Target, a phage gp6-like head-tail connector protein from Burkholderiales: MTTLQQAKDHLRVDGDDEDTLIGSMIDAATQAALDYLNLDAIPDPVPAPVEAAILLQVGDLYANREAGGDKQYFTNETYRRLLDPYREMGV

Starting binder, a nanobody (VHH): QVQLVESGGGLVQPGGSLRLSCAASGFTIRDAIMYWVRQAPGKGPEWLSHMYAGSGETKYTDSVKGRFTISRDNAKNTLYLQMNSLKPDDTAVYYCVALPAGPRGELYWGQGTQVTVSS

Here is the predicted structure of the unmutated complex.
Amino acid sequence: MTTLQQAKDHLRVDGDDEDTLIGSMIDAATQAALDYLNLDAIPDPVPAPVEAAILLQVGDLYANREAGGDKQYFTNETYRRLLDPYREMGV
Amino acid sequence: QVQLVESGGGLVQPGGSLRLSCAASGFTIRDAIMYWVRQAPGKGPEWLSHMYAGSGETKYTDSVKGRFTISRDNAKNTLYLQMNSLKPDDTAVYYCVALPAGPRGELYWGQGTQVTVSS
């Protein structure tokens, strides 16, 4: 799945000081993707667009880590286009 | 300004080979996840292969594994897809896609290059 090192490489973070924070962002982004997909688990092997969507979300969370407000960011069109083919529609 | 320009597509017979190129500008491809994605008429996009930033670890979808090889030349800032043993089902527009590193990442797409595999 998305690893801590994959996320750190994407974020251009070298040190370990933020590992716990980045790990929680990965967890949050993964859960957000599962909720959007209406799935219990990320498909294995992980589809490339699903992985890209998770990394985009981690990037957004990281960029706004000092914003102060706890606001839900808009799910951008790129995120939806990456995930929509993998959604399991209930109705 | 990020730009991705694909080239190397064309008409080829089944069993033939092609090498696609993607010239990147506005970012350093070593610092991006680089993807090849194809779209056949009337079908959704198929994500074929990608190369991770830095290490250059590669992944392939099953339909092309063993036939296609992704590579990059960091000095030329260019991504490649070597396509061997081409089949009619490989006919599609092939796109280079980039996810550059950085917390405000965005996906960038090239205009695509047509590959047609036909007798």

The site is mostly helical. It includes the target's D9 and H10, the neighbouring loop residue R12, a largely nonpolar stretch from A48 to A63, and T78 and L82. The nanobody meets it with all three CDR loops and with framework residue W47, which lies against target A48, P49 and L82.

Numbering runs sequentially along each chain rather than by an antibody scheme, and all mutations are in the binder. Every structure and binding effect here is computed, not measured.

## Variant 1

What does Y52D/P103N, in CDR2 and CDR3, do to the starting design?

Result: Predicted affinity falls steeply, and no reliable binding pose emerges. Binder Y52 originally hydrogen-bonds to target E51, while P103 rests against target A63. Aspartate may repel E51, and losing proline may loosen CDR3, but either mutation could be responsible.

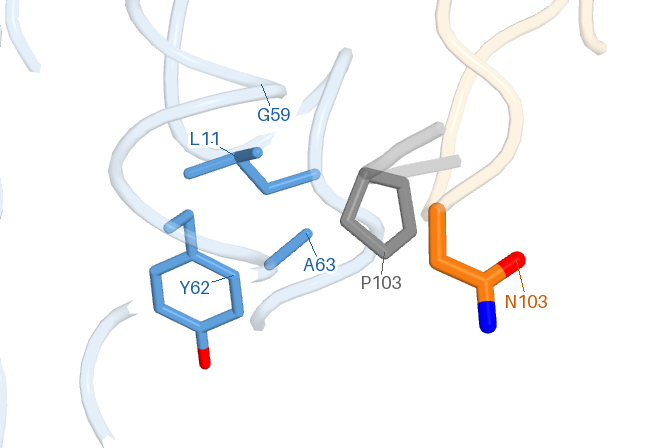
P103N, overlaid on the earlier pose near target Y62 and A63, with the old side chain gray, the new one orange and target residues blue. The close-ups each come from a single predicted structure, whose polar contacts are dashed; the description keeps to bonds found in a majority of the models.

## Variant 2

How does Y35M/R104L, in CDR1 and CDR3, compare with the start?

Result: It is inferior by the score. M35 keeps the tyrosine's contact with target A48 and adds A52, while position 104 stays peripheral. Binder D31 gains a salt bridge to target R12, but G102 loses its backbone hydrogen bond to target H10, which may outweigh the gains.

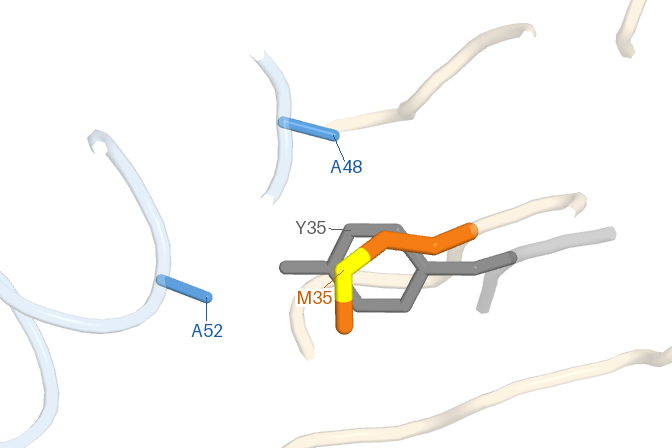
Y35M beside target A48 and A52.

## Variant 3

What happens with two aromatics in CDR3, R104W/G105Y?

Result: Predicted affinity is about level with the start. W104 finds no lasting contact, whereas Y105 reaches target H10, L11 and G59, well beyond the glycine's light touch on L56. Meanwhile binder L99 slips off target A52 and L55, and A101 off H10, so gains and losses may cancel.

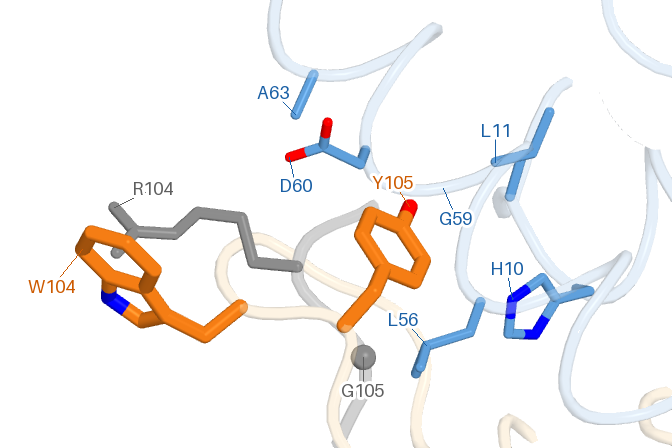
R104W/G105Y near target H10, L11, G59 and A63.

## Variant 4

How do the CDR3 threonines of P103T/L107T fare?

Result: Predicted affinity drops sharply. T103 retains target A63 and adds G59, but T107 keeps only T78, giving up the leucine's contact with target L82. Lost hydrophobic cover and the missing proline ring are both plausible causes.

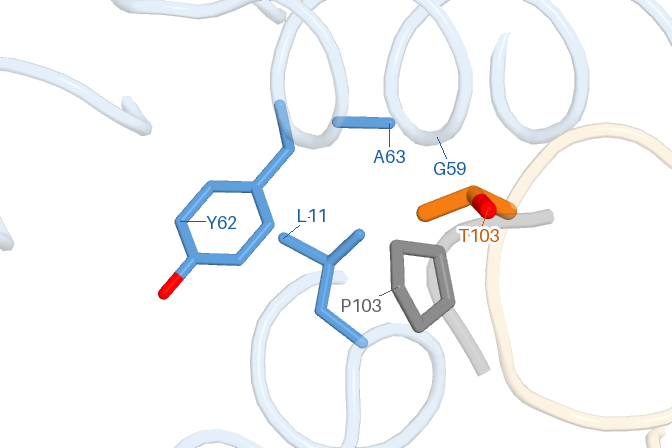
P103T beside target G59 and A63.

## Variant 5

What follows from R104K/G105E in CDR3?

Result: The score is essentially unchanged. K104 has no stable partner, while E105 hydrogen-bonds to target H10 and touches G59. Binder G102 loses its backbone bond to H10 and L99 leaves target A52, so the variant seems to trade one set of interactions for another.

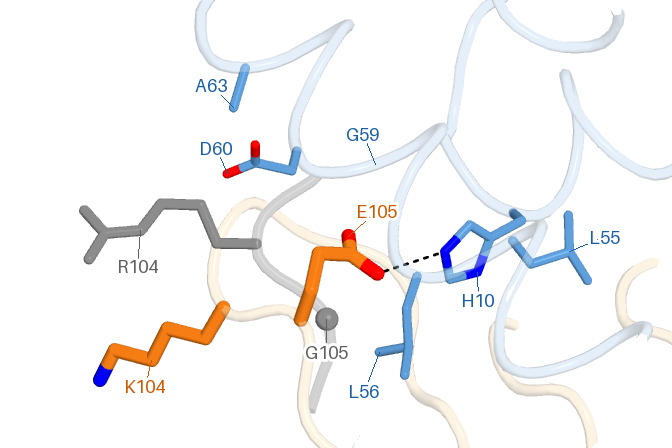
R104K/G105E near target H10, G59 and A63.

## Variant 6

Where does L99F/E106D, also in CDR3, stand against the start?

Result: Predicted affinity rises, making this the best design so far, and both mutations carry forward. F99 meets the same target residues as leucine, H10, A52, L55 and L56, and its larger ring may fill this mostly nonpolar patch more fully. D106 hydrogen-bonds to target T78, which the longer glutamate only grazed. Either or both could explain the gain.

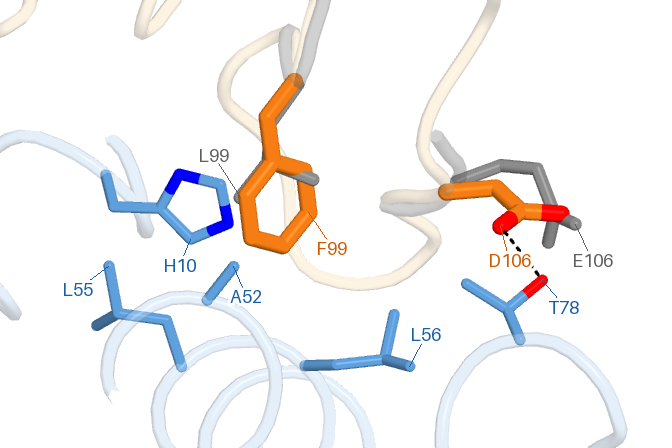
L99F/E106D with target H10, A52, L55, L56 and T78.

## Variant 7

What does Y35R/G105F do to the best design so far?

Result: The variant is far inferior by the score, and its placement on the target is uncertain. Binder Y35 lay against target A48, a nonpolar partner that offers arginine's charge nothing. Phenylalanine could also crowd the space by target L56, although tyrosine was tolerated at 105 in variant 3.

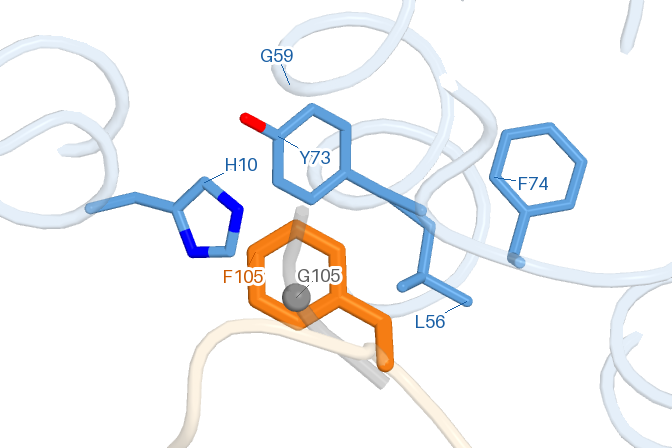
G105F near target H10, L56 and F74.

## Variant 8

And a different pair at those positions, Y35L/G105K?

Result: Predicted affinity falls a long way. The shorter L35 only skims target A48, and K105, like the glycine, merely brushes target L56. Weaker packing at 35 is a plausible cause, though an unpaired lysine charge could contribute.

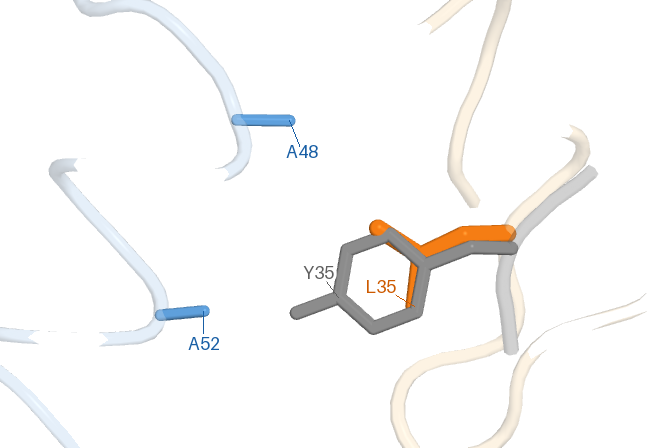
Y35L beside target A48 and A52.

## Variant 9

What is the effect of D31F/A101L, in CDR1 and CDR3?

Result: Predicted affinity holds steady, and the mutations are not kept. F31 stays as marginal to target R12 as the aspartate was, and L101 lies against target H10 and R12 just as alanine did. Binder P103 picks up target Y62, but the larger side chains themselves find no new partners.

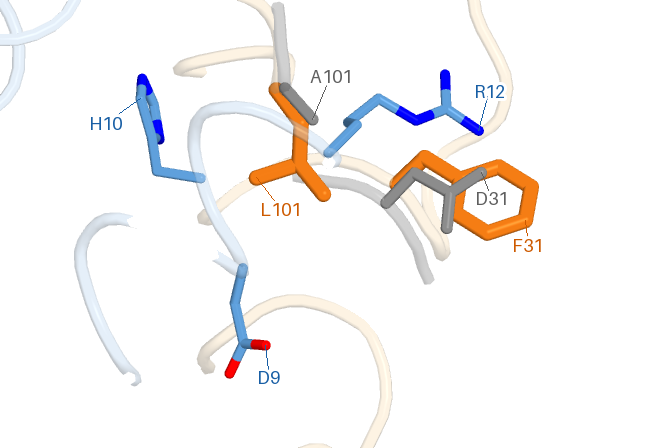
D31F/A101L near target D9, H10 and R12.

## Variant 10

How does CDR3 respond to A101Y/L107S?

Result: The score is much worse, and the complex cannot be modelled with confidence. Binder A101 sat against target H10 and R12, where tyrosine may be too bulky. Serine is probably too small and polar to replace L107 against target A52, T78 and L82, echoing the threonine in variant 4.

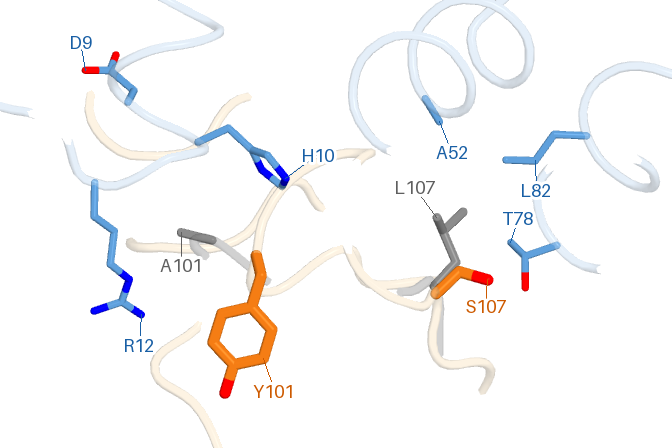
A101Y/L107S, overlaid on the earlier pose near target H10, R12, T78 and L82.

## Variant 11

What comes of A53V/G105S, in CDR2 and CDR3?

Result: It is superior by the score and becomes the best design so far, adding both mutations to L99F/E106D. V53 reaches target D9, where alanine had no consistent contact. S105 lightly touches target H10, L56 and F74, and binder P103 gains target Y62. Modest extra bulk may improve the fit, though neither mutation is tested alone.

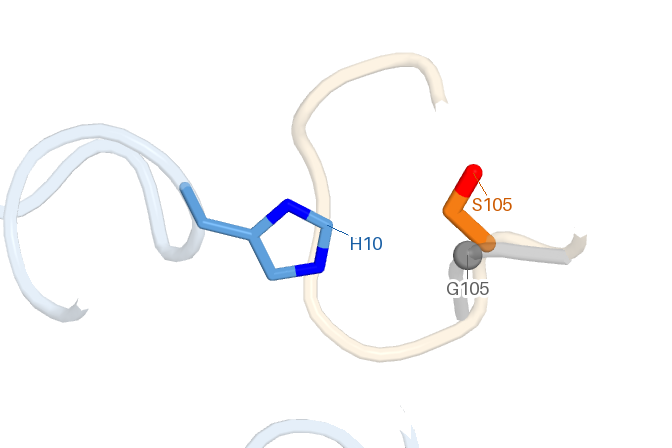
G105S near target H10.

## Variant 12

How does P103K/D106L in CDR3 compare with the best design so far?

Result: Predicted affinity falls heavily. K103 forms a salt bridge with target E66 and keeps Y62, but gives up the proline's contacts with G59 and A63. L106 cannot make the aspartate's hydrogen bond to target T78. Binder G102 also loses a hydrogen bond to target H10 and L107 leaves T78, suggesting that CDR3 sits less snugly.

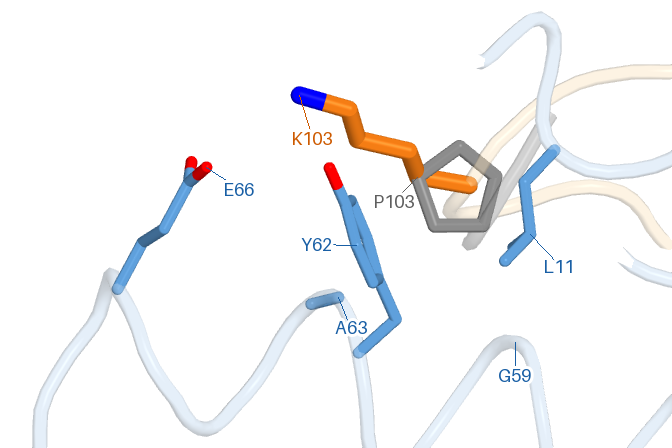
P103K near target G59, Y62, A63 and E66.

## Variant 13

What about tyrosines in CDR2 and CDR3, V53Y/P103Y?

Result: This variant is inferior by the score. Y53 keeps target D9 and adds a hydrogen bond to H10, while Y103 covers target G59, Y62 and A63 as proline did. The contacts do not explain the decline; proline's hold on the loop's shape may be what is missed.

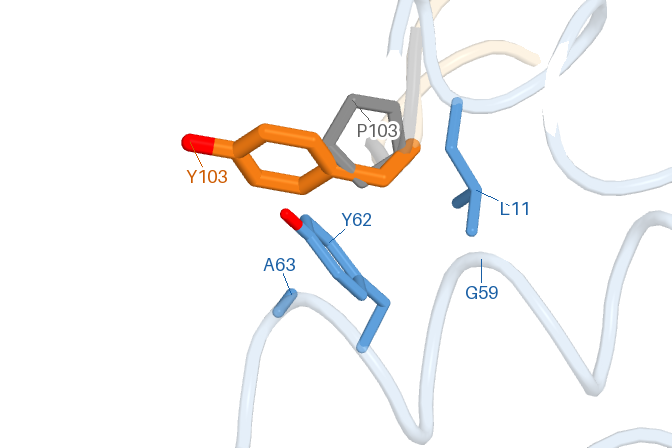
P103Y beside target G59, Y62 and A63.

## Variant 14

What does F99L/D106M change in CDR3?

Result: Predicted affinity falls. Leucine at 99 keeps target H10, L55 and L56 but misses A52. M106 exchanges the hydrogen bond to target T78 for contact with F74. This supports the value of the pair from variant 6 without separating its members.

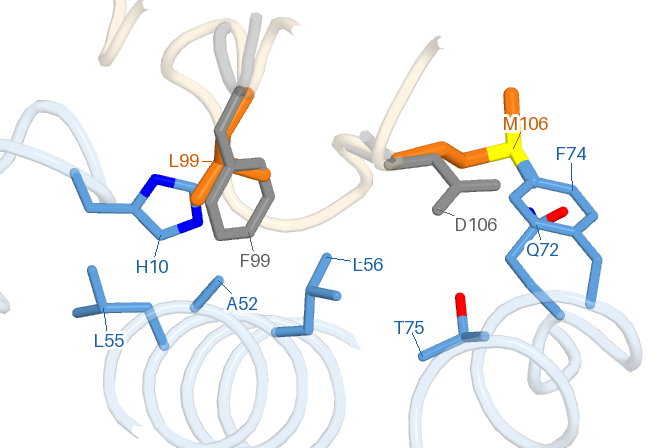
F99L/D106M near target A52, L55, L56 and F74.

## Variant 15

How does H50Y/A101W, in CDR2 and CDR3, perform?

Result: By the score it is greatly inferior. Y50 engages target A48 and hydrogen-bonds to E51, both of which histidine only grazed. W101 spreads over target D9, H10 and R12, but the backbone hydrogen bond to R12 disappears and binder V53 loses D9. As with tyrosine in variant 10, a large ring at 101 may disturb its neighbours.

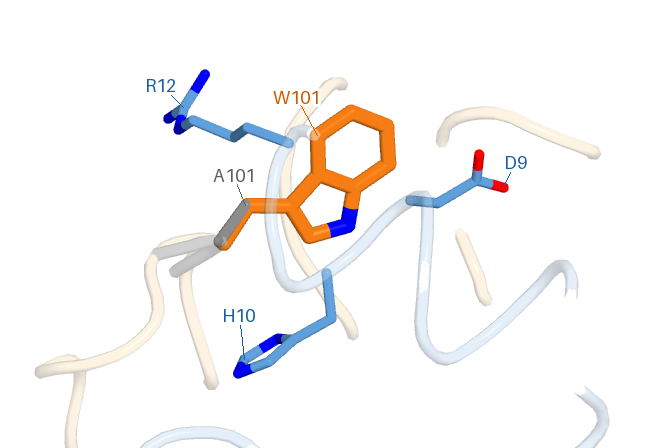
A101W beside target D9, H10 and R12.

## Variant 16

What happens with the CDR1 and CDR3 leucines of Y35L/F99L?

Result: There is a large fall in predicted affinity. L35 hardly reaches target A48, and L99 keeps target H10 and L56 while losing A52 and L55. Shrinking both aromatics probably leaves this nonpolar surface poorly filled.

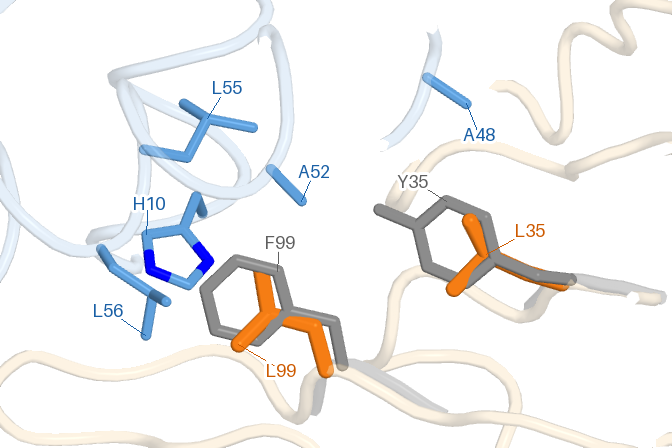
Y35L/F99L near target H10, A48, A52, L55 and L56.

## The final design

The best design overall is variant 11, carrying A53V/L99F/G105S/E106D. Its predicted affinity is far above that of the start, and its interface is modelled with confidence.

Final sequence: QVQLVESGGGLVQPGGSLRLSCAASGFTIRDAIMYWVRQAPGKGPEWLSHMYVGSGETKYTDSVKGRFTISRDNAKNTLYLQMNSLKPDDTAVYYCVAFPAGPRSDLYWGQGTQVTVSS

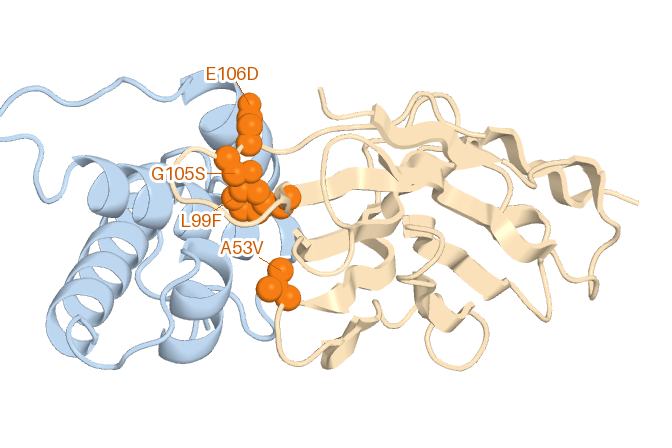
The final complex, with the target pale blue, the binder pale orange and the side chains that differ from the start as orange spheres.

## What the target wants

The predictions favor broad hydrophobic cover on the target's helices: binder Y35 and W47 at A48, F99 across H10, A52, L55 and L56, and L107 at T78 and L82. Proline is preferred at 103, against target G59, Y62 and A63.

Around this core, they favor hydrogen bonds from binder Y52 to target E51, from D106 to T78, and from the backbone of A101 and G102 to R12 and H10. Modest side chains suit binder positions 53 and 105, with valine reaching target D9. Position 104 appears tolerant.

Since mutations come in pairs, the cautions are inferences: avoid replacing binder Y35 or P103, placing an acid at 52, a large aromatic at 101 or a small polar residue at 107. In these predictions, a new salt bridge or hydrogen bond does not pay off when existing packing and backbone bonds are lost.